# Fitting an antibody Fv to ExbD/TolR

An arginine at the end of a helix marks this site on the target, the biopolymer transport protein ExbD/TolR from Microseira wollei. Both antibody chains meet it, and around it lie a hydrophobic patch, an exposed strand edge and several glutamates.

Target sequence: MTVTIDSQGELAVNRESIGLEALEGAVQKLRKPDQELLIVLNADKAVNHGQVVQVMDKLRRIEGAKLAIATQKP

Starting Fv: VH: QVQLQQSGAELVRPGTSVKVSCKASGYDSTNVFIEWIKQRPGQGLEWIGVILIGAGITNYNEKFRVKATLTADKSSSTAYMQLSSLTSDDSAVYFCARGAFHYWGQGTLVTVSA VL: DIVMTQAAPSVPVTPGESVSISCRSSKSLVGSDGITYLFWFLQRPGQSPQVLIYRASTRKSGVPDRFSGSGSGTAFTLRISRVEAEDVGVYYCMQDGETPLTFGSGTRLEIK

This is the structural model for those sequences.
Amino acid sequence: MTVTIDSQGELAVNRESIGLEALEGAVQKLRKPDQELLIVLNADKAVNHGQVVQVMDKLRRIEGAKLAIATQKP
Amino acid sequence: QVQLQQSGAELVRPGTSVKVSCKASGYDSTNVFIEWIKQRPGQGLEWIGVILIGAGITNYNEKFRVKATLTADKSSSTAYMQLSSLTSDDSAVYFCARGAFHYWGQGTLVTVSA
Amino acid sequence: DIVMTQAAPSVPVTPGESVSISCRSSKSLVGSDGITYLFWFLQRPGQSPQVLIYRASTRKSGVPDRFSGSGSGTAFTLRISRVEAEDVGVYYCMQDGETPLTFGSGTRLEIK
């Protein structure tokens, strides 16, 4: 599944907008049973480091979650 | 079978630096979070920070931001913690943990002695 | 920073009896998602800590059902029924609801 942070700092999980506090719940709702949970984070180049860390801090609480960081290409 | 193998005990002098390793092994150990925890005798447990191995992104307990530097080598699935300007207060066992604290390394004893 | 308080540094117990270990937080550990972000760990002598309970009341797979966690908000209890010799060690609570992650000072379980 993919988490995005757009140029305005808005979060989405699989293209559905969410708030930061709802991120973990949204990821849990979409995970498939008996499958590895790999989350790909696509963050706009303009997104500051602190926002990326906030997203990381929510996701690391999920047992078994892995996080790959993808950069957007122009 | 998830395992975390930490480097061996260190006996070091004050004012120097030390680097502790934590090698993650088992099924797909890339893109994982590694937590670091300090335990001084009689002082309990303190969270130092976290690193995401794949991207190298960190978040530190502010108490340790100057003392500790977390790094990672993605190709070997190894996380590192460097402790700088060592004092006797840095003498402790240092643990790494994974999987939201569900898996722990065996600990690395660091002893700072004049 | 959220302060985690374990008021009792040690608790004596007679084998086969039950014991409760308390933990308090300076701030509610209930997230907006309804999850209570509290762990209980056991550290046996010479060993690394191990998770017993997470999310305040969820027992980790493989942990005997004589261990149970309860509480919400700011007050939490770990109950150990039918205490066995292998239960000796130090019990820590920890919160992961916000950074920095913080631990209680530990409660040592001692067999009388």

All structures and outcomes here are predictions, with no affinity measurements behind them. Numbering is sequential along each chain.

## 1. Light-chain p.Asp96Gly

Light-chain Asp96, in CDR-L3, rests against target Arg61. With glycine there, the variant comes out about level in the prediction, and the starting design stays. Glycine only grazes Arg61, but packing appears elsewhere, including heavy-chain Leu52 against target Met56, and may compensate.

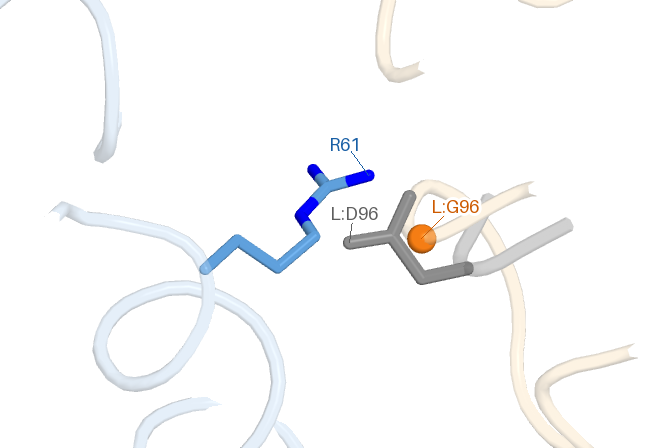
Light-chain p.Asp96Gly beside target Arg61, with the old side chain gray, the new orange and target residues blue. Throughout, dashed lines are the polar contacts of just the one model drawn; the discussion ignores those that don't recur across predictions.

## 2. Heavy-chain p.Phe33Tyr/light-chain p.Tyr37Asn

Heavy-chain Phe33, in CDR-H1, lies against target Met56, Arg60 and Leu67. Light-chain Tyr37, in CDR-L1, packs and hydrogen-bonds with target Glu24 and Arg61. The pair comes out behind in the prediction and is dropped. The new tyrosine keeps its packing, reaches target Leu59 and bonds to the Met56 backbone, while the asparagine hardly reaches Arg61. Losing the light-chain ring seems the likelier cost, though neither replacement is tested alone.

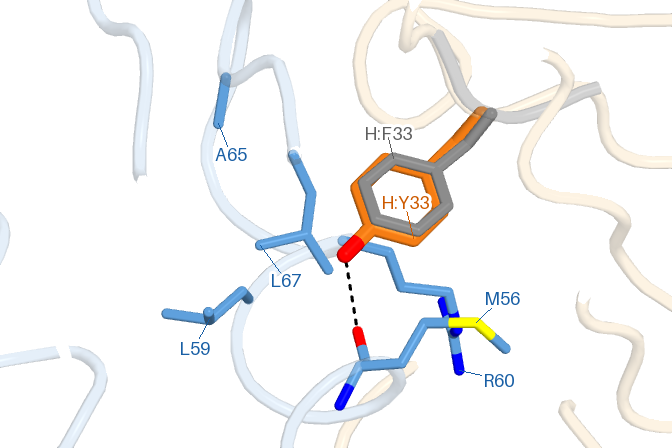
Heavy-chain p.Phe33Tyr among target Met56, Leu59, Arg60 and Leu67.

## 3. Heavy-chain p.Asp28Arg/light-chain p.Gly97Tyr

Heavy-chain Asp28, in CDR-H1, makes a salt bridge and a backbone hydrogen bond with target Lys66, despite lying near target Glu36. The light-chain Gly97 backbone bonds to target Arg61. In the prediction this variant falls far behind, with no reliable placement on the target. Arginine facing Lys66 plausibly turns attraction into repulsion, although the tyrosine may contribute.

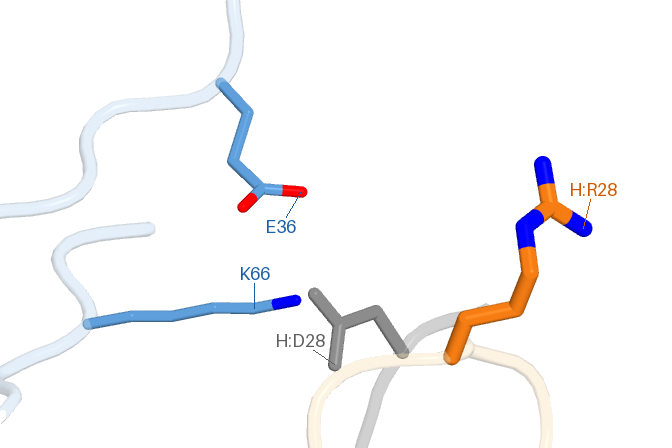
Heavy-chain p.Asp28Arg, overlaid on the earlier pose, near target Glu36 and Lys66.

## 4. Heavy-chain p.Tyr27Phe/light-chain p.Tyr37Phe

Each tyrosine gives up its hydroxyl. Heavy-chain Tyr27 only brushes target Lys66, whereas light-chain Tyr37 hydrogen-bonds to target Glu24 and Arg61. The variant comes out far behind, its predicted docking uncertain. Phenylalanine cannot make those side-chain bonds, which points toward the light-chain replacement without isolating it.

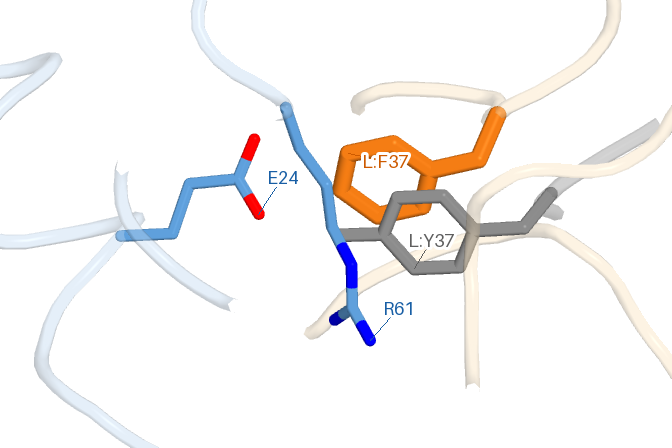
Light-chain p.Tyr37Phe with target Glu24 and Arg61.

## 5. Heavy-chain p.Leu52Glu

Heavy-chain Leu52, in CDR-H2, covers Leu67 and Ile69 on the target strand. Glutamate comes out behind in the prediction. There is no trustworthy pose to inspect, but burying a carboxylate against hydrophobic side chains probably costs hydration and returns little.

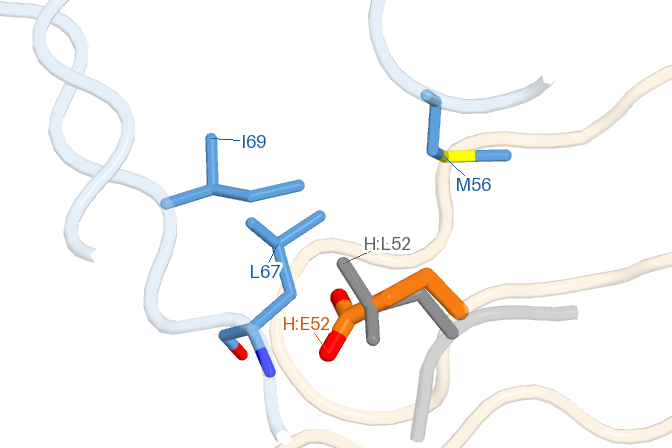
Heavy-chain p.Leu52Glu by target Met56, Leu67 and Ile69.

## 6. Heavy-chain p.Asp28Tyr

Heavy-chain Asp28, the salt-bridge partner of target Lys66, now changes alone. The prediction puts tyrosine far behind the starting design, which is still the best design so far. No dependable complex emerges, suggesting that a bulky neutral ring cannot stand in for the short acid.

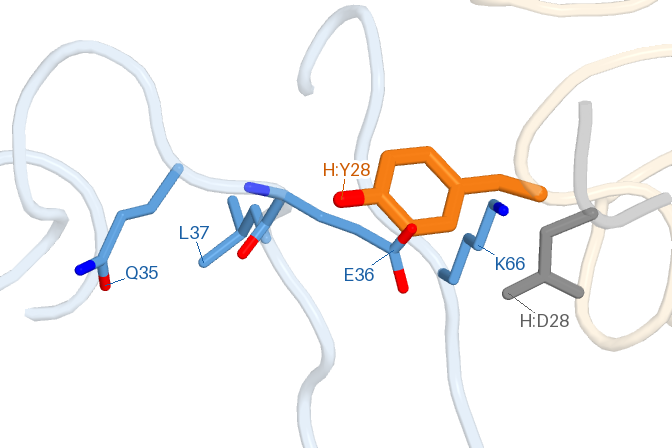
Heavy-chain p.Asp28Tyr, overlaid on the earlier pose, with target Gln35, Glu36, Leu37 and Lys66.

## 7. Light-chain p.Asp33Ser

Light-chain Asp33, in CDR-L1, sits close to Glu24 on a target helix. Serine comes out ahead in the prediction and is carried forward. It just skims target Gly25, while heavy-chain Leu52 picks up target Met56. With so little direct contact, the likely benefit is relief of repulsion between two acids.

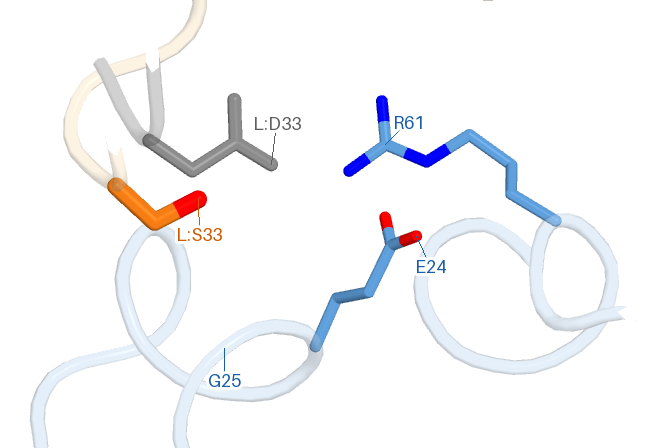
Light-chain p.Asp33Ser near target Glu24, Gly25 and Arg61.

## 8. Light-chain p.Ser33Gly/p.Tyr37Glu

Light-chain Ser33 lies at the fringe by target Gly25, and light-chain Tyr37 still links target Glu24 and Arg61. Replacing both leaves the variant far behind in the prediction. Glycine scarcely meets target Glu21. The glutamate rests on Arg61 but loses the tyrosine's hydrogen bonds and returns negative charge to the vicinity of Glu24, a plausible cause, though glycine may also loosen the loop. The heavy-chain Asp28 salt bridge disappears too.

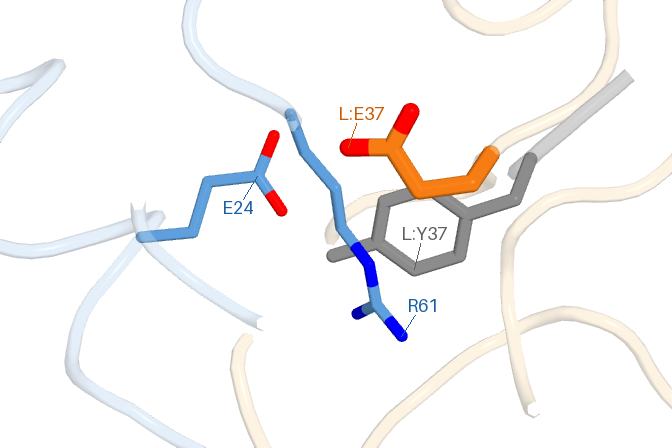
Light-chain p.Tyr37Glu with target Glu24 and Arg61.

## 9. Heavy-chain p.Tyr27His/light-chain p.Leu29Val

Neither heavy-chain Tyr27 nor light-chain Leu29, each in its chain's first CDR, touches the target consistently. Together the replacements come out ahead in the prediction, and both are kept. The histidine makes a backbone hydrogen bond with target Lys66, while the valine has no lasting contact. Heavy-chain Phe33 gains target Leu59, and light-chain Asp96 forms a salt bridge with target Arg60. The loops may seat better, but the credit cannot be divided.

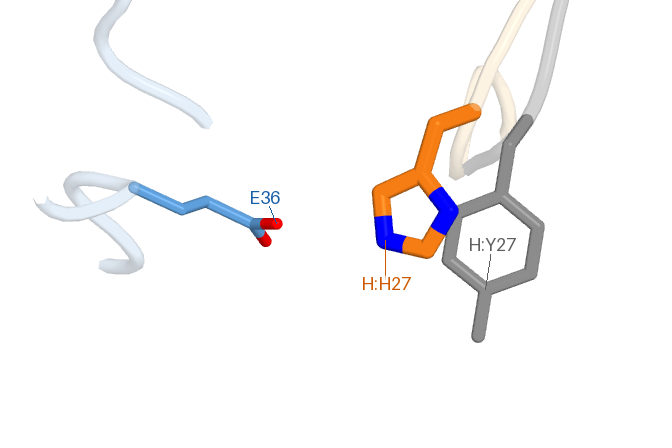
Heavy-chain p.Tyr27His near target Glu36.

## 10. Heavy-chain p.Asp28Glu

This replacement keeps the charge that heavy-chain Asp28 offers target Lys66 and adds one methylene. It comes out far behind in the prediction. Glutamate leans on Lys66 without the salt bridge or backbone bond, and heavy-chain Asn31 loses its backbone pairing with target Leu67. Charge alone is apparently insufficient: aspartate's length seems to keep CDR-H1 aligned with the strand.

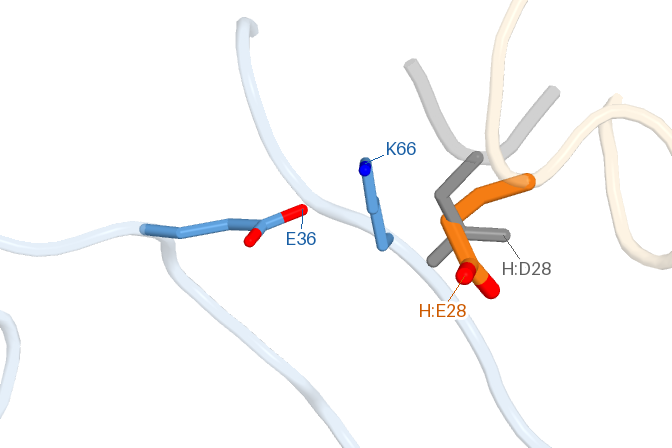
Heavy-chain p.Asp28Glu beside target Glu36 and Lys66.

## 11. Heavy-chain p.Phe33Asp/p.Gly99Thr

Heavy-chain Phe33 now nestles among target Met56, Leu59, Arg60 and Leu67, while heavy-chain Gly99, in CDR-H3, grazes target Glu63. The prediction leaves this pair far behind, without a settled pose. Aspartate would strip the cover from a largely hydrophobic patch, and threonine may crowd its loop.

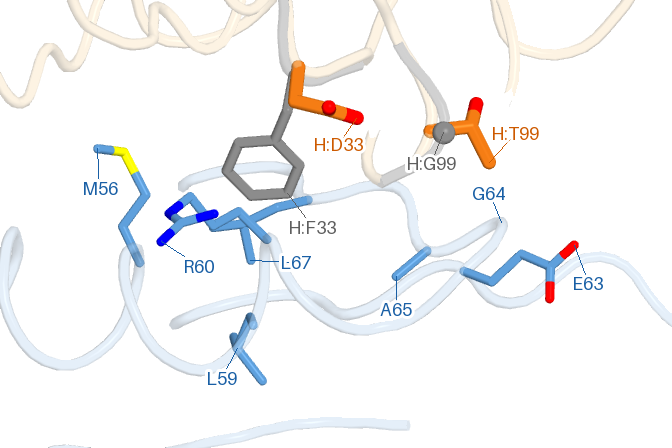
Heavy-chain p.Phe33Asp/p.Gly99Thr, overlaid on the earlier pose, with target Met56, Leu59, Arg60, Glu63 and Leu67.

## 12. Heavy-chain p.Phe33Asp/p.Ile57Gln

The same ring is replaced along with heavy-chain Ile57, a CDR-H2 residue touching target His49, Met56 and Ile69. This variant also comes out far behind in the prediction and cannot be placed with confidence. Both replacements bring polar groups to the surface around Met56, which probably prefers hydrocarbon.

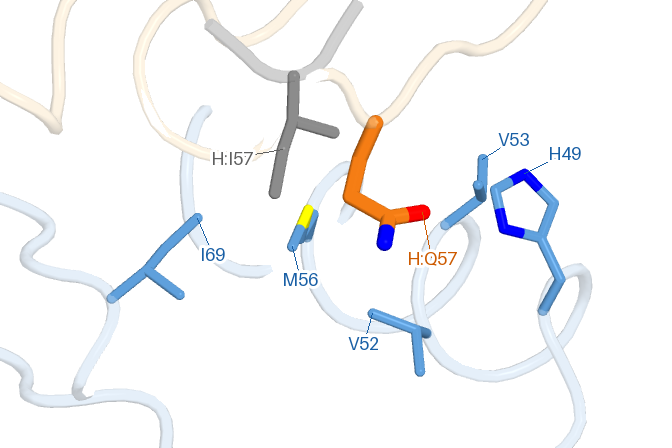
Heavy-chain p.Ile57Gln among target His49, Val52, Val53, Met56 and Ile69.

## 13. Heavy-chain p.Asp28Lys/p.Phe33Arg

Basic residues replace heavy-chain Asp28, paired with target Lys66, and heavy-chain Phe33, on the patch beside target Arg60. The result is far behind in the prediction. No clear binding mode emerges, but each new positive charge would face one on the target, and either could be responsible.

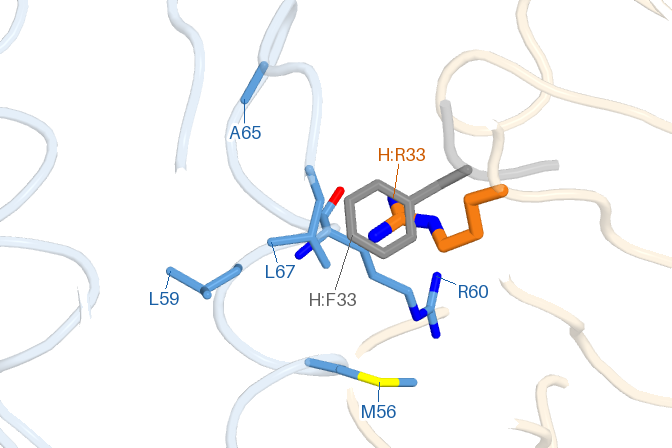
Heavy-chain p.Phe33Arg with target Met56, Leu59, Arg60 and Leu67.

## 14. Light-chain p.Arg55His/p.Leu101Pro

Light-chain Arg55, in CDR-L2, hardly reaches target Gln28, and light-chain Leu101, in CDR-L3, lies against target Arg60. The variant comes out ahead in the prediction and becomes the best design so far. Proline keeps the Arg60 contact, and histidine brushes target Glu63. Light-chain Ser32 gains hydrogen bonds to target Glu24 and Gly25, while light-chain Tyr37 loses its bond to target Arg61. A resettling of the light chain may be responsible, since the replaced residues' own contacts explain little.

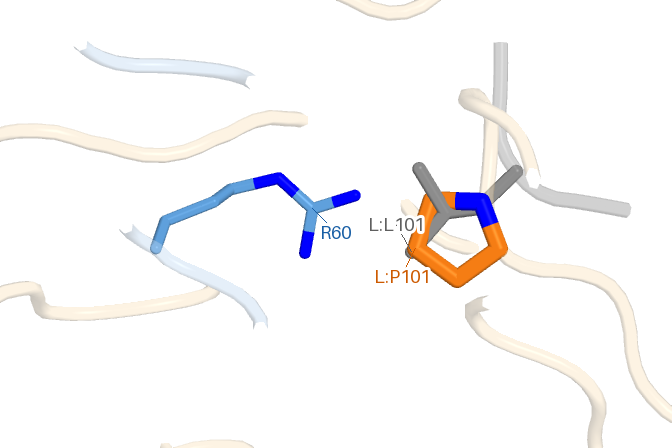
Light-chain p.Leu101Pro beside target Arg60.

## 15. Light-chain p.Asp96Gln/p.Gly97Tyr

Light-chain Asp96 forms a salt bridge with target Arg60, and both it and light-chain Gly97 make backbone bonds to target Arg61. In the prediction the pair comes out behind, and it is not kept. Tyrosine preserves its backbone bond, but glutamine merely rests on Arg61. New polar contacts to target Glu63 apparently fail to offset losses that include the salt bridge. Since glycine was tolerated at position 96 before that bridge formed, the acid's value may depend on context, or tyrosine's bulk may be the cost.

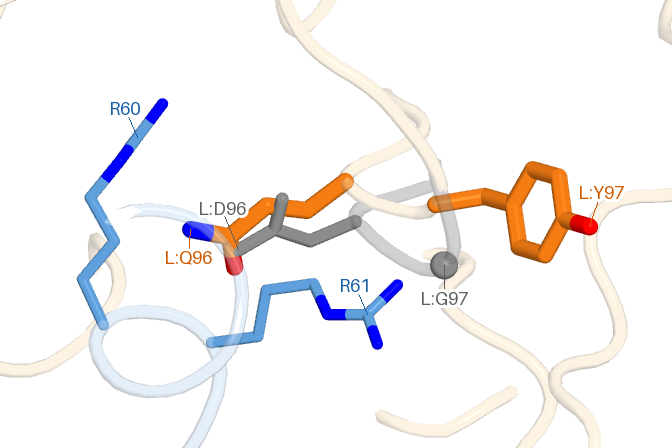
Light-chain p.Asp96Gln/p.Gly97Tyr with target Arg60 and Arg61.

## The resulting design and what the target wants

Variant 14 is the best overall, far ahead of the start in the prediction and with a confidently modelled interface. It carries heavy-chain p.Tyr27His and light-chain p.Leu29Val/p.Asp33Ser/p.Arg55His/p.Leu101Pro.

Final Fv: VH: QVQLQQSGAELVRPGTSVKVSCKASGHDSTNVFIEWIKQRPGQGLEWIGVILIGAGITNYNEKFRVKATLTADKSSSTAYMQLSSLTSDDSAVYFCARGAFHYWGQGTLVTVSA VL: DIVMTQAAPSVPVTPGESVSISCRSSKSVVGSSGITYLFWFLQRPGQSPQVLIYHASTRKSGVPDRFSGSGSGTAFTLRISRVEAEDVGVYYCMQDGETPPTFGSGTRLEIK

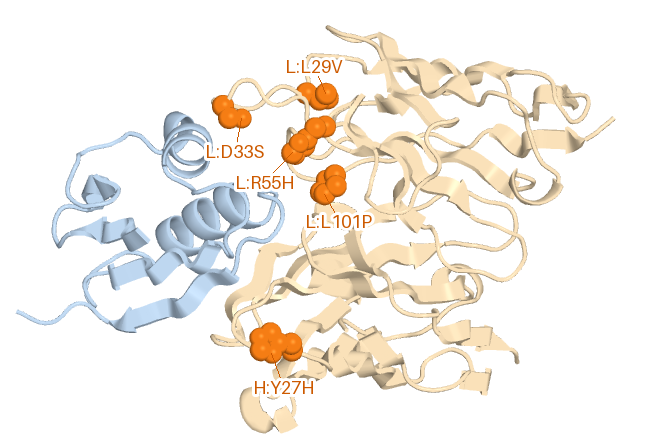
The final complex, with the target pale blue, the binder pale orange and side chains that differ from the start as orange spheres.

On the heavy chain, the predictions favor aspartate at 28 facing target Lys66, with the heavy-chain Asn31 backbone paired to target Leu67. They favor hydrophobic side chains at heavy-chain 33, 52 and 57 over target Met56, Leu67 and Ile69. Target Arg60 is held by two acids, heavy-chain Glu35 and light-chain Asp96.

On the light chain, they favor tyrosine at 37 against target Glu24 and Arg61, and a small neutral polar residue at 33. The things to avoid are acids near target Glu24, charged or strongly polar groups on the hydrophobic patch, and even a conservative replacement of heavy-chain Asp28. The predicted gains come mostly from the rim of the interface, with these central side chains left in place.